The target is a flavodoxin-like domain-containing protein from Loigolactobacillus bifermentans.

Target sequence: MYGGTCQFLNQGNTLLVARQIAVALQRPLVALQPVRAYETAYKTVLQRTQQELQQQQLPALKPLPQSLGQVTQLYLGFPVWWGHLPRPVVTFLKQQYALQVTLTPFCTHEGSHFGSTISELKQLVPAAELQPGLAIRGTNAWCAQRAIQHWLKK

Starting nanobody, numbered sequentially along the chain: QVQLVESGGGLVQAGGSLRLSCAASGFTFGIEGVWWYRQAPGKEREWVAAIRRSDGSAWYADSVKGRFTISRDNAKNTVYLQMNSLKPEDTAVYYCNVFSRVNEYLYKDYWGQGTQVTVSA

Structure prediction before any mutation:
Amino acid sequence: MYGGTCQFLNQGNTLLVARQIAVALQRPLVALQPVRAYETAYKTVLQRTQQELQQQQLPALKPLPQSLGQVTQLYLGFPVWWGHLPRPVVTFLKQQYALQVTLTPFCTHEGSHFGSTISELKQLVPAAELQPGLAIRGTNAWCAQRAIQHWLKK
Amino acid sequence: QVQLVESGGGLVQAGGSLRLSCAASGFTFGIEGVWWYRQAPGKEREWVAAIRRSDGSAWYADSVKGRFTISRDNAKNTVYLQMNSLKPEDTAVYYCNVFSRVNEYLYKDYWGQGTQVTVSA
């Protein structure tokens, strides 16, 4: 059955984890790209992401492959920002609310683990079958292969 | 200036029907999609139905499938939820949630204040 892995590209640690998962599962990796790309400067990204959360903004995304509509298993990767889903991920989920897939979340974080993100996923995509996720501290993303392999065997 | 108004709730006996409306005004761009949620006292909010404005595609929670129909009137920026064969477990406050584009870079969602539906045995 066809499947895919999506991740938000603003933070390289999530991409490192997503690449390792995609290799282990032998599945394509699809990036979520906001129409207005995030800056690379750390302070600018912090200010923008905080504003996006406080104002409940929903950044528009560049087009996604139509093949996403045919997947049965979706691995969804994101950094945890301010304890929440990044606002572009919320936009994606609002656009995909009818997905009837097995949804397996993974995140990178700086101490919050998933924060409120699992509760947010349940509200945004209630038709999805949510699976146990993997939370990896961002500083450990480069060496996460063992944790990923263990998690995928479950 | 943006307004989102639910209406059509009320008291009905089991087996009866109600039609809820979600009327939207003050939006600069058109509405992308509308969700209906409901929340019974002491319970978590649950999704009921959704409709995409662009093609009219509709989705339903298993608990209401076959009994509820969501439809749209794009000219009035209004979405309807026709609720047939109502059961006491359908008793809840019903909320609409609107997903709307506000410019080329952003969407926003909005919540109504809710309308009470009470189904007596």

All structures here, and the effect of every swap, are computed rather than measured.

## R52Y and L106G

The first variant combines R52Y in CDR2 with L106G in CDR3. The binder's R52 only grazes target Q95 and Y97, while L106 rests against Q57 on a target strand.

Predicted affinity falls sharply. Y52 reaches target Q96 and L99, but binder W59 loses target Y97, and G106 merely skims L58, P59 and A60. The bulky ring may disturb CDR2, or glycine may loosen CDR3. The starting design remains the running best.

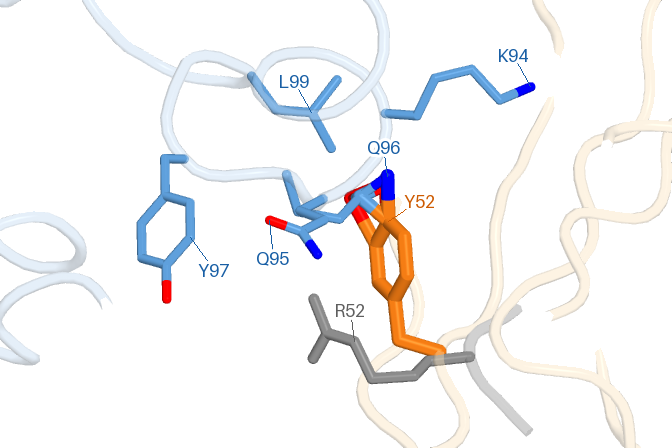
R52Y near target Q95, Q96, Y97 and L99, with the old side chain gray, the new one orange and target residues blue. Each close-up shows one of several predicted models, with close polar atoms joined by dashes; the discussion ignores those that don't recur across predictions.

## F99Y and Y105E

Both swaps lie in CDR3. F99 sits against target L58, K94 and Q95. Y105 covers target V35 and R36 and makes a backbone hydrogen bond with A60.

The pair is predicted to be beneficial and is carried forward. Y99 retains L58 and K94, and E105 retains R36 and the backbone bond. Elsewhere, binder D109 gains a backbone bond with target Q56, and framework Y37 settles against target Q123. Glutamate plausibly suits the positive R36, though no salt bridge is modelled and either swap could be responsible.

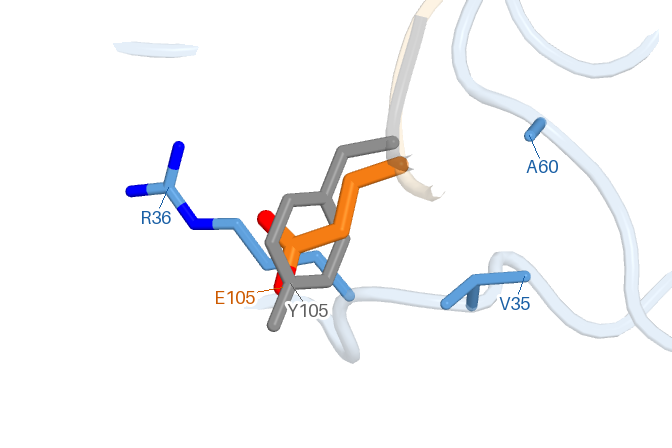
Y105E beside target V35, R36 and A60.

## R52K and D109N

In the running best, R52 leans on target Y97. D109, in CDR3, bonds to the backbone of target Q56, touches L58 and forms salt bridges with the helix residues R87 and K94.

This variant is a poorer predicted binder. K52 stays on Y97 and adds a hydrogen bond, but N109 keeps only L58, and binder Y107 loses a hydrogen bond to target Q95. The missing negative charge is the likeliest cause.

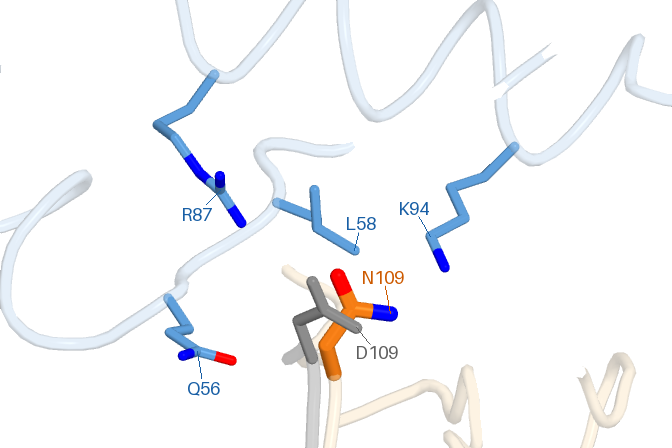
D109N among target Q56, L58, R87 and K94.

## W35Y and L106S

W35, in CDR1, lies against target K94, and L106 against target Q57.

Together the swaps are computed to be unfavorable. Y35 hydrogen-bonds to the K94 backbone and meets Y97, to which binder R52 also gains a bond. S106 has only glancing contact with L58, P59 and A60. The added bonds apparently fail to repay the loss of nonpolar surface at one or both positions.

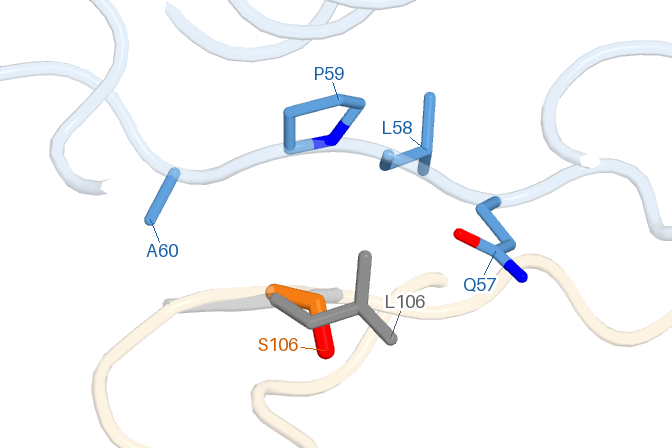
L106S alongside target Q57, L58, P59 and A60.

## D109N

Here D109N is made alone, replacing the aspartate that engages target Q56, L58, R87 and K94.

The swap is predicted to be strongly deleterious. N109 touches L58 and hydrogen-bonds to K94, but the salt bridges and the Q56 backbone bond disappear, as does the bond from binder Y107 to target Q95. Asparagine is nearly the same shape as aspartate, so charge is probably what matters. The milder loss alongside R52K suggests that lysine partly compensates there.

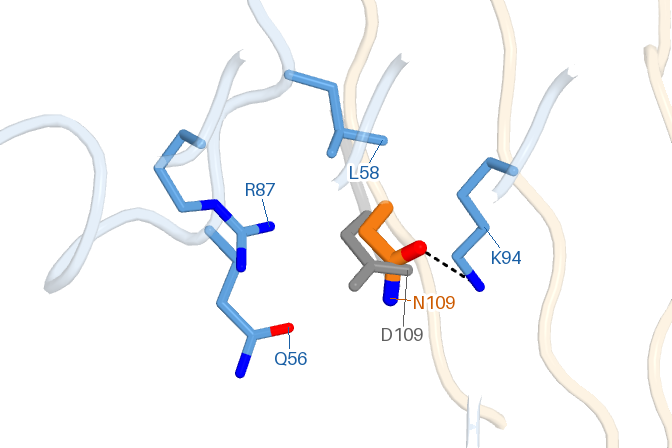
D109N with target Q56, L58, R87 and K94.

## E104Q and Y110E

These CDR3 positions are at the rim of the interface, where E104 brushes target V35 and A60, and Y110 brushes Q56.

Predicted affinity falls. Q104 makes the same faint contacts, E110 has no lasting partner on the target, and binder D109 loses its backbone bond with Q56. Y110 may help position its neighbor, although the variant cannot separate that from the loss of charge at 104.

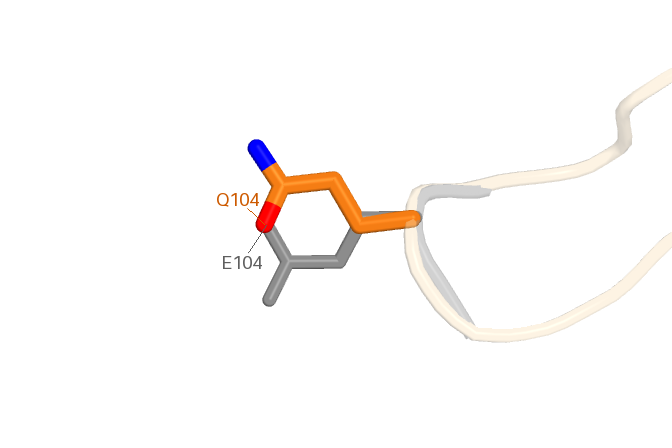
E104Q, with no target residue close enough to be drawn.

## R52Y and E105Y

R52 contacts target Y97, while E105 lies against target R36 and bonds to the A60 backbone. The second swap restores the starting tyrosine.

The result is a much poorer predicted binder. Y52 stays on Y97, Y105 regains V35, and binder Y99 picks up target Q95. However, binder D109 loses its links to Q56 and R87, and Y37 no longer rests against Q123. Both variants containing R52Y fare badly, which casts suspicion on it, but giving up E105 may contribute.

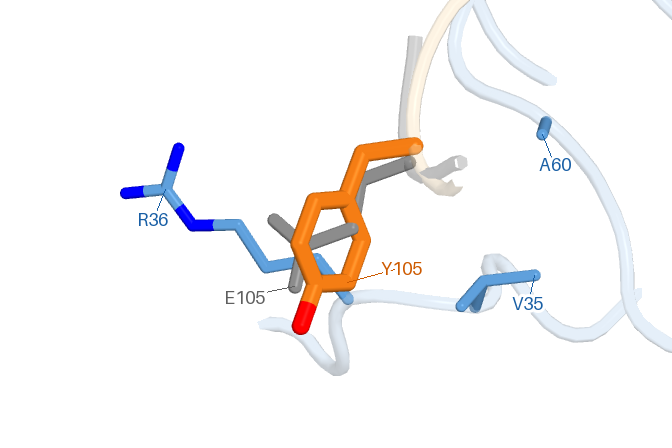
E105Y beside target V35, R36 and A60.

## I51F and K108L

I51, in CDR2, makes no consistent contact with the target. K108, in CDR3, hovers loosely over the target stretch from Q55 to L58.

Predicted affinity rises, and both swaps join the running best. L108 lies against Q57, F51 comes just within reach of Y97, and binder W35 gains target L124. Leucine can cover the methylene groups of a glutamine, making it the more visible explanation, though F51 could act by adjusting CDR2.

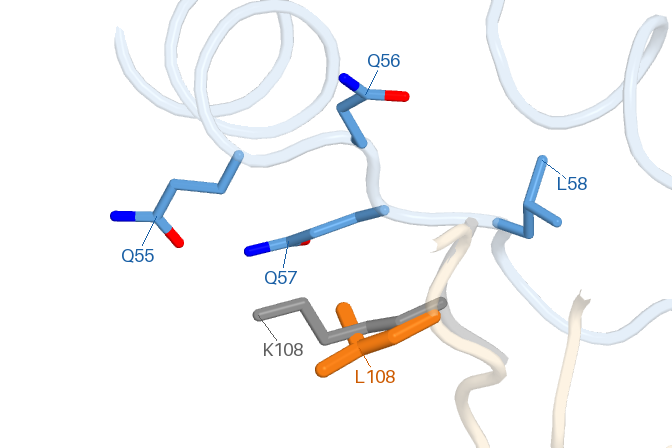
K108L over target Q55, Q56, Q57 and L58.

## Y99E

The binder's Y99 lies against target L58 and K94, spanning a strand and a helix.

Glutamate here is computed to be highly unfavorable. E99 still touches both residues but forms no salt bridge with K94, while binder W35 loses L124 and Y107 loses T91. The site seems to need a broad ring against the leucine and the lysine's hydrocarbon stem. A nearby positive charge does not guarantee that an acid will help.

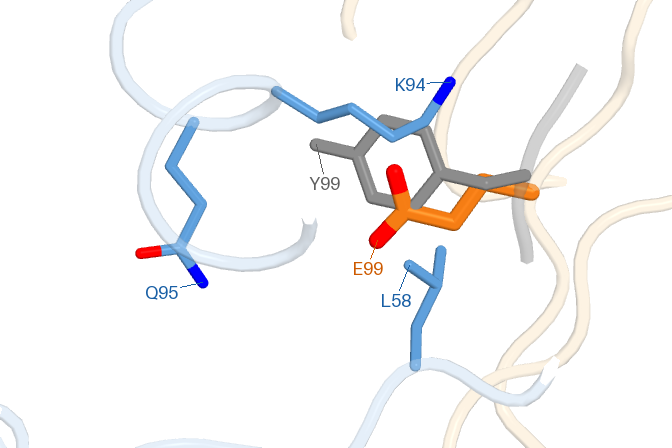
Y99E near target L58, K94 and Q95.

## W35T and A50Y

W35 now contacts target K94, Y97 and L124, and A50 in CDR2 touches Y97.

The combination is predicted to be deleterious. T35 is out of regular contact with the target, while Y50 meets Y97 and hydrogen-bonds to the K94 backbone. A ring supplied from position 50 apparently does not replace the tryptophan, and it may bring crowding of its own.

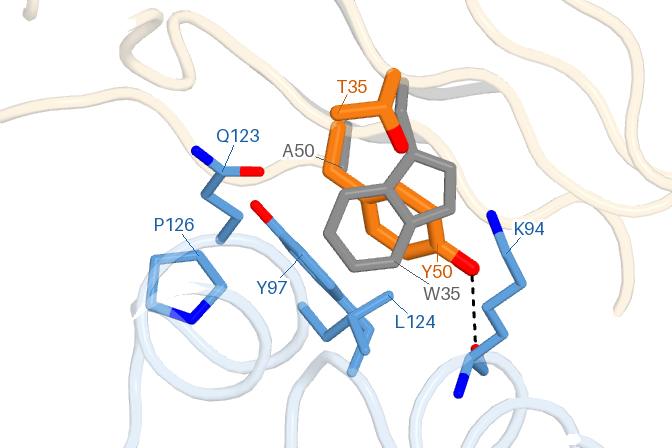
W35T and A50Y with target K94, Y97, Q123, L124 and P126.

## G33M

G33, in CDR1, has no side chain and no persistent contact with the target.

Methionine makes a better predicted binder and is kept in the running best. M33 reaches target Y97, joining binder W35, A50 and W59 around that loop residue. A flexible, sulfur-containing chain fits well against an aromatic ring, and this seems to outweigh the loss of contact between W35 and target L124.

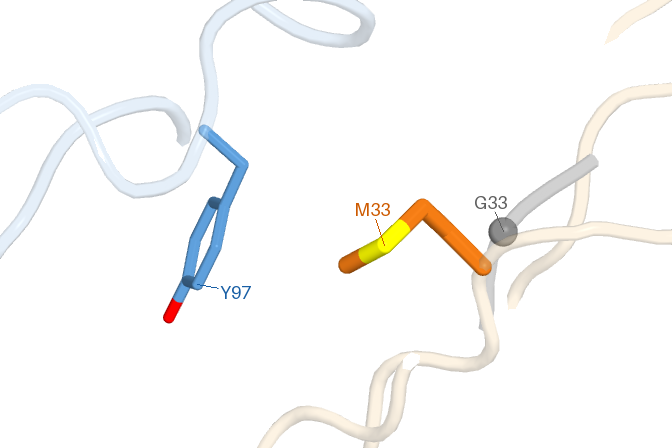
G33M next to target Y97.

## A50N and Y99L

A50 touches target Y97, and Y99 rests on target L58 and K94.

Predicted affinity falls steeply. N50 remains against Y97, but L99 scarcely reaches L58 or K94. Binder W35 also loses Y97, and Y107 loses L58. As with Y99E, removing the ring coincides with lost contacts nearby, suggesting that hydrophobicity alone is insufficient at 99. The polar N50 may share the blame.

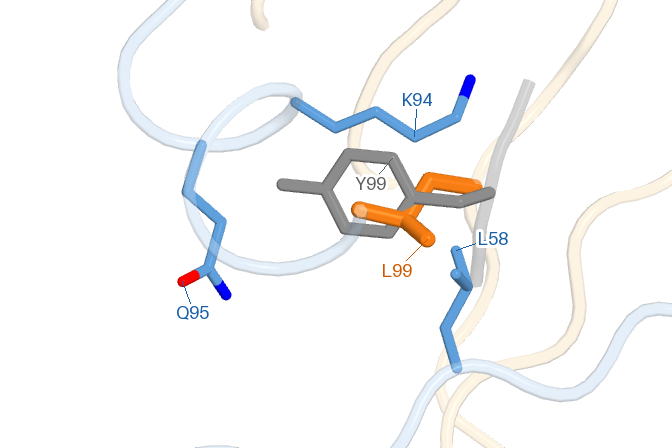
Y99L near target L58, K94 and Q95.

## A50V and D109L

A50 borders target Y97. D109 contacts target Q56 and L58, with a backbone bond to Q56 and salt bridges to R87 and K94.

This pair is computed to be unfavorable. V50 keeps Y97, and L109 preserves everything except the salt bridges. That again points to the charge, although valine's effect is unresolved. The retained backbone bond may be why the loss is smaller than for D109N alone.

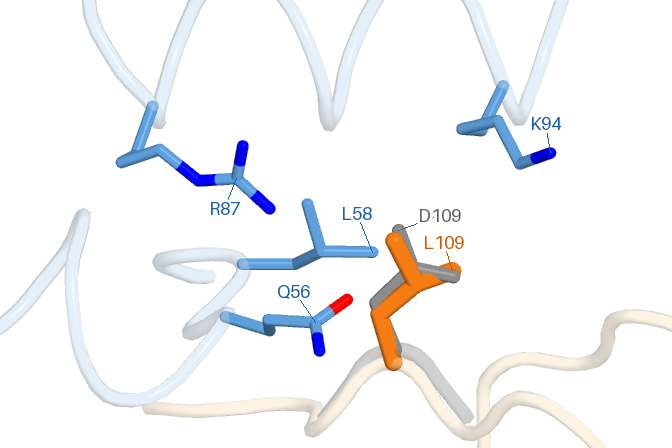
D109L among target Q56, L58, R87 and K94.

## L106P

L106 rests against target Q57, between binder E105 and Y107, whose backbones pair with target A60 and L58.

Proline is predicted to be severely deleterious. The variant cannot be placed reliably on the target, so its contacts are unknown. Proline restricts backbone geometry and lacks an amide hydrogen, and it probably distorts this strand-like part of CDR3.

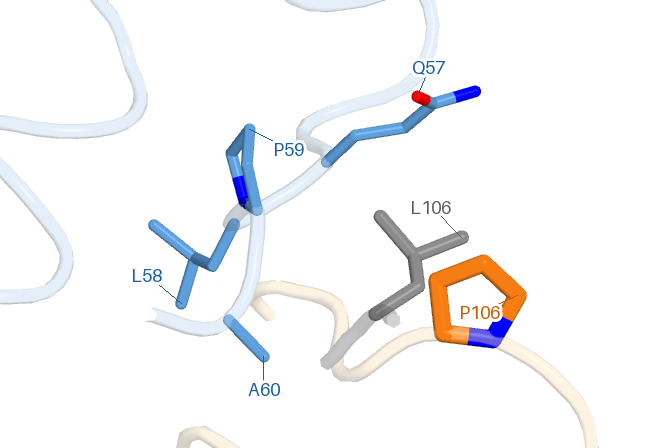
L106P laid onto the earlier design's pose, with target Q57, L58, P59 and A60.

## W35Y

This variant makes W35Y on its own. In the running best, W35 lies against target K94 and Y97.

It is a poorer predicted binder. Y35 keeps Y97 and hydrogen-bonds to the K94 backbone, as it does when paired with L106S. Tryptophan's larger surface appears to be worth more than that bond, consistent with the variant containing W35T.

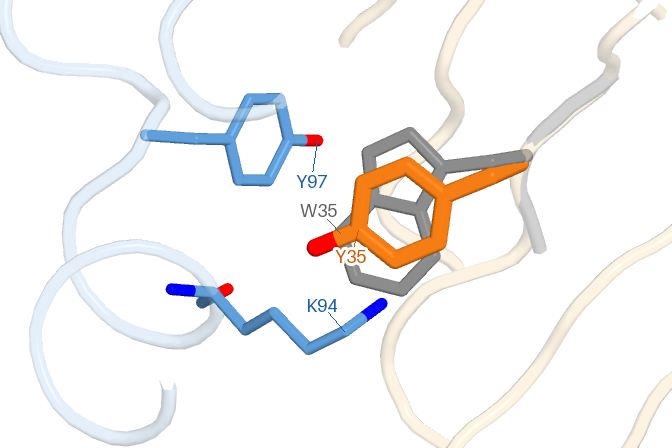
W35Y beside target K94 and Y97.

## L108E

The binder's L108 covers Q57 on the target strand.

Predicted affinity falls a long way. E108 gives up Q57 and only brushes L58, and binder D109 loses its backbone bond with Q56. A charged side chain likely prefers water to this surface, loosening the strand pairing. That would also fit the weak contacts of the original lysine.

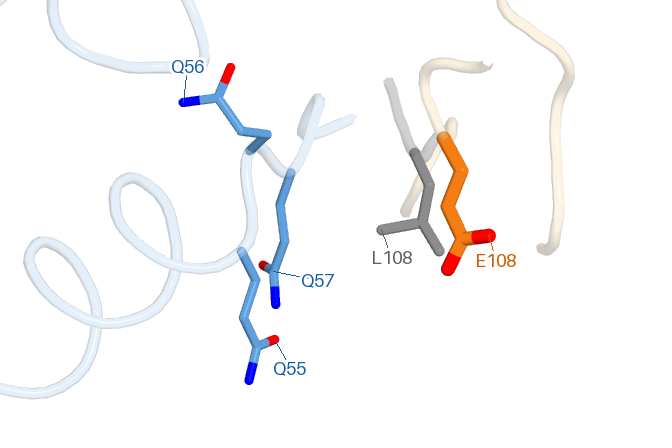
L108E near target Q55, Q56 and Q57.

## What the target wants

The best design overall carries G33M, I51F, F99Y, Y105E and K108L. It is a far better predicted binder than the start, and its interface is modelled with confidence.

Final sequence: QVQLVESGGGLVQAGGSLRLSCAASGFTFGIEMVWWYRQAPGKEREWVAAFRRSDGSAWYADSVKGRFTISRDNAKNTVYLQMNSLKPEDTAVYYCNVYSRVNEELYLDYWGQGTQVTVSA

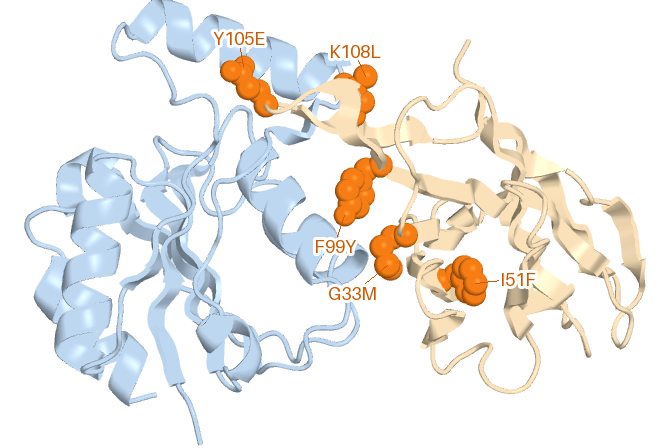
The final complex, with the target pale blue, the binder pale orange and side chains that differ from the start as orange spheres.

The predictions favor a CDR3 that runs along the target strand, with backbone bonds from binder E105, Y107 and D109 to target A60, L58 and Q56. They favor leucines at 106 and 108 over target Q57, an aromatic ring at 99 against L58 and K94, and aspartate at 109 facing R87 and K94. Glutamate at 105 accompanies a gain but is never tested alone.

Around target Y97, the favored binder surface is largely nonpolar, with methionine at 33, tryptophan at 35 and a small alanine at 50. Binder W47 and W59 complete this patch, and framework Y37, E44 and R45 hydrogen-bond to the target helix bearing S119 and Q123, though none of these is varied.

The predictions most clearly disfavor neutralizing 109, placing glutamate at 99 or 108, putting proline at 106 and shrinking W35. Tyrosine at 52, glycine or serine at 106, larger residues at 50 and changes at 104 and 110 also look unpromising, but that evidence comes only from paired swaps.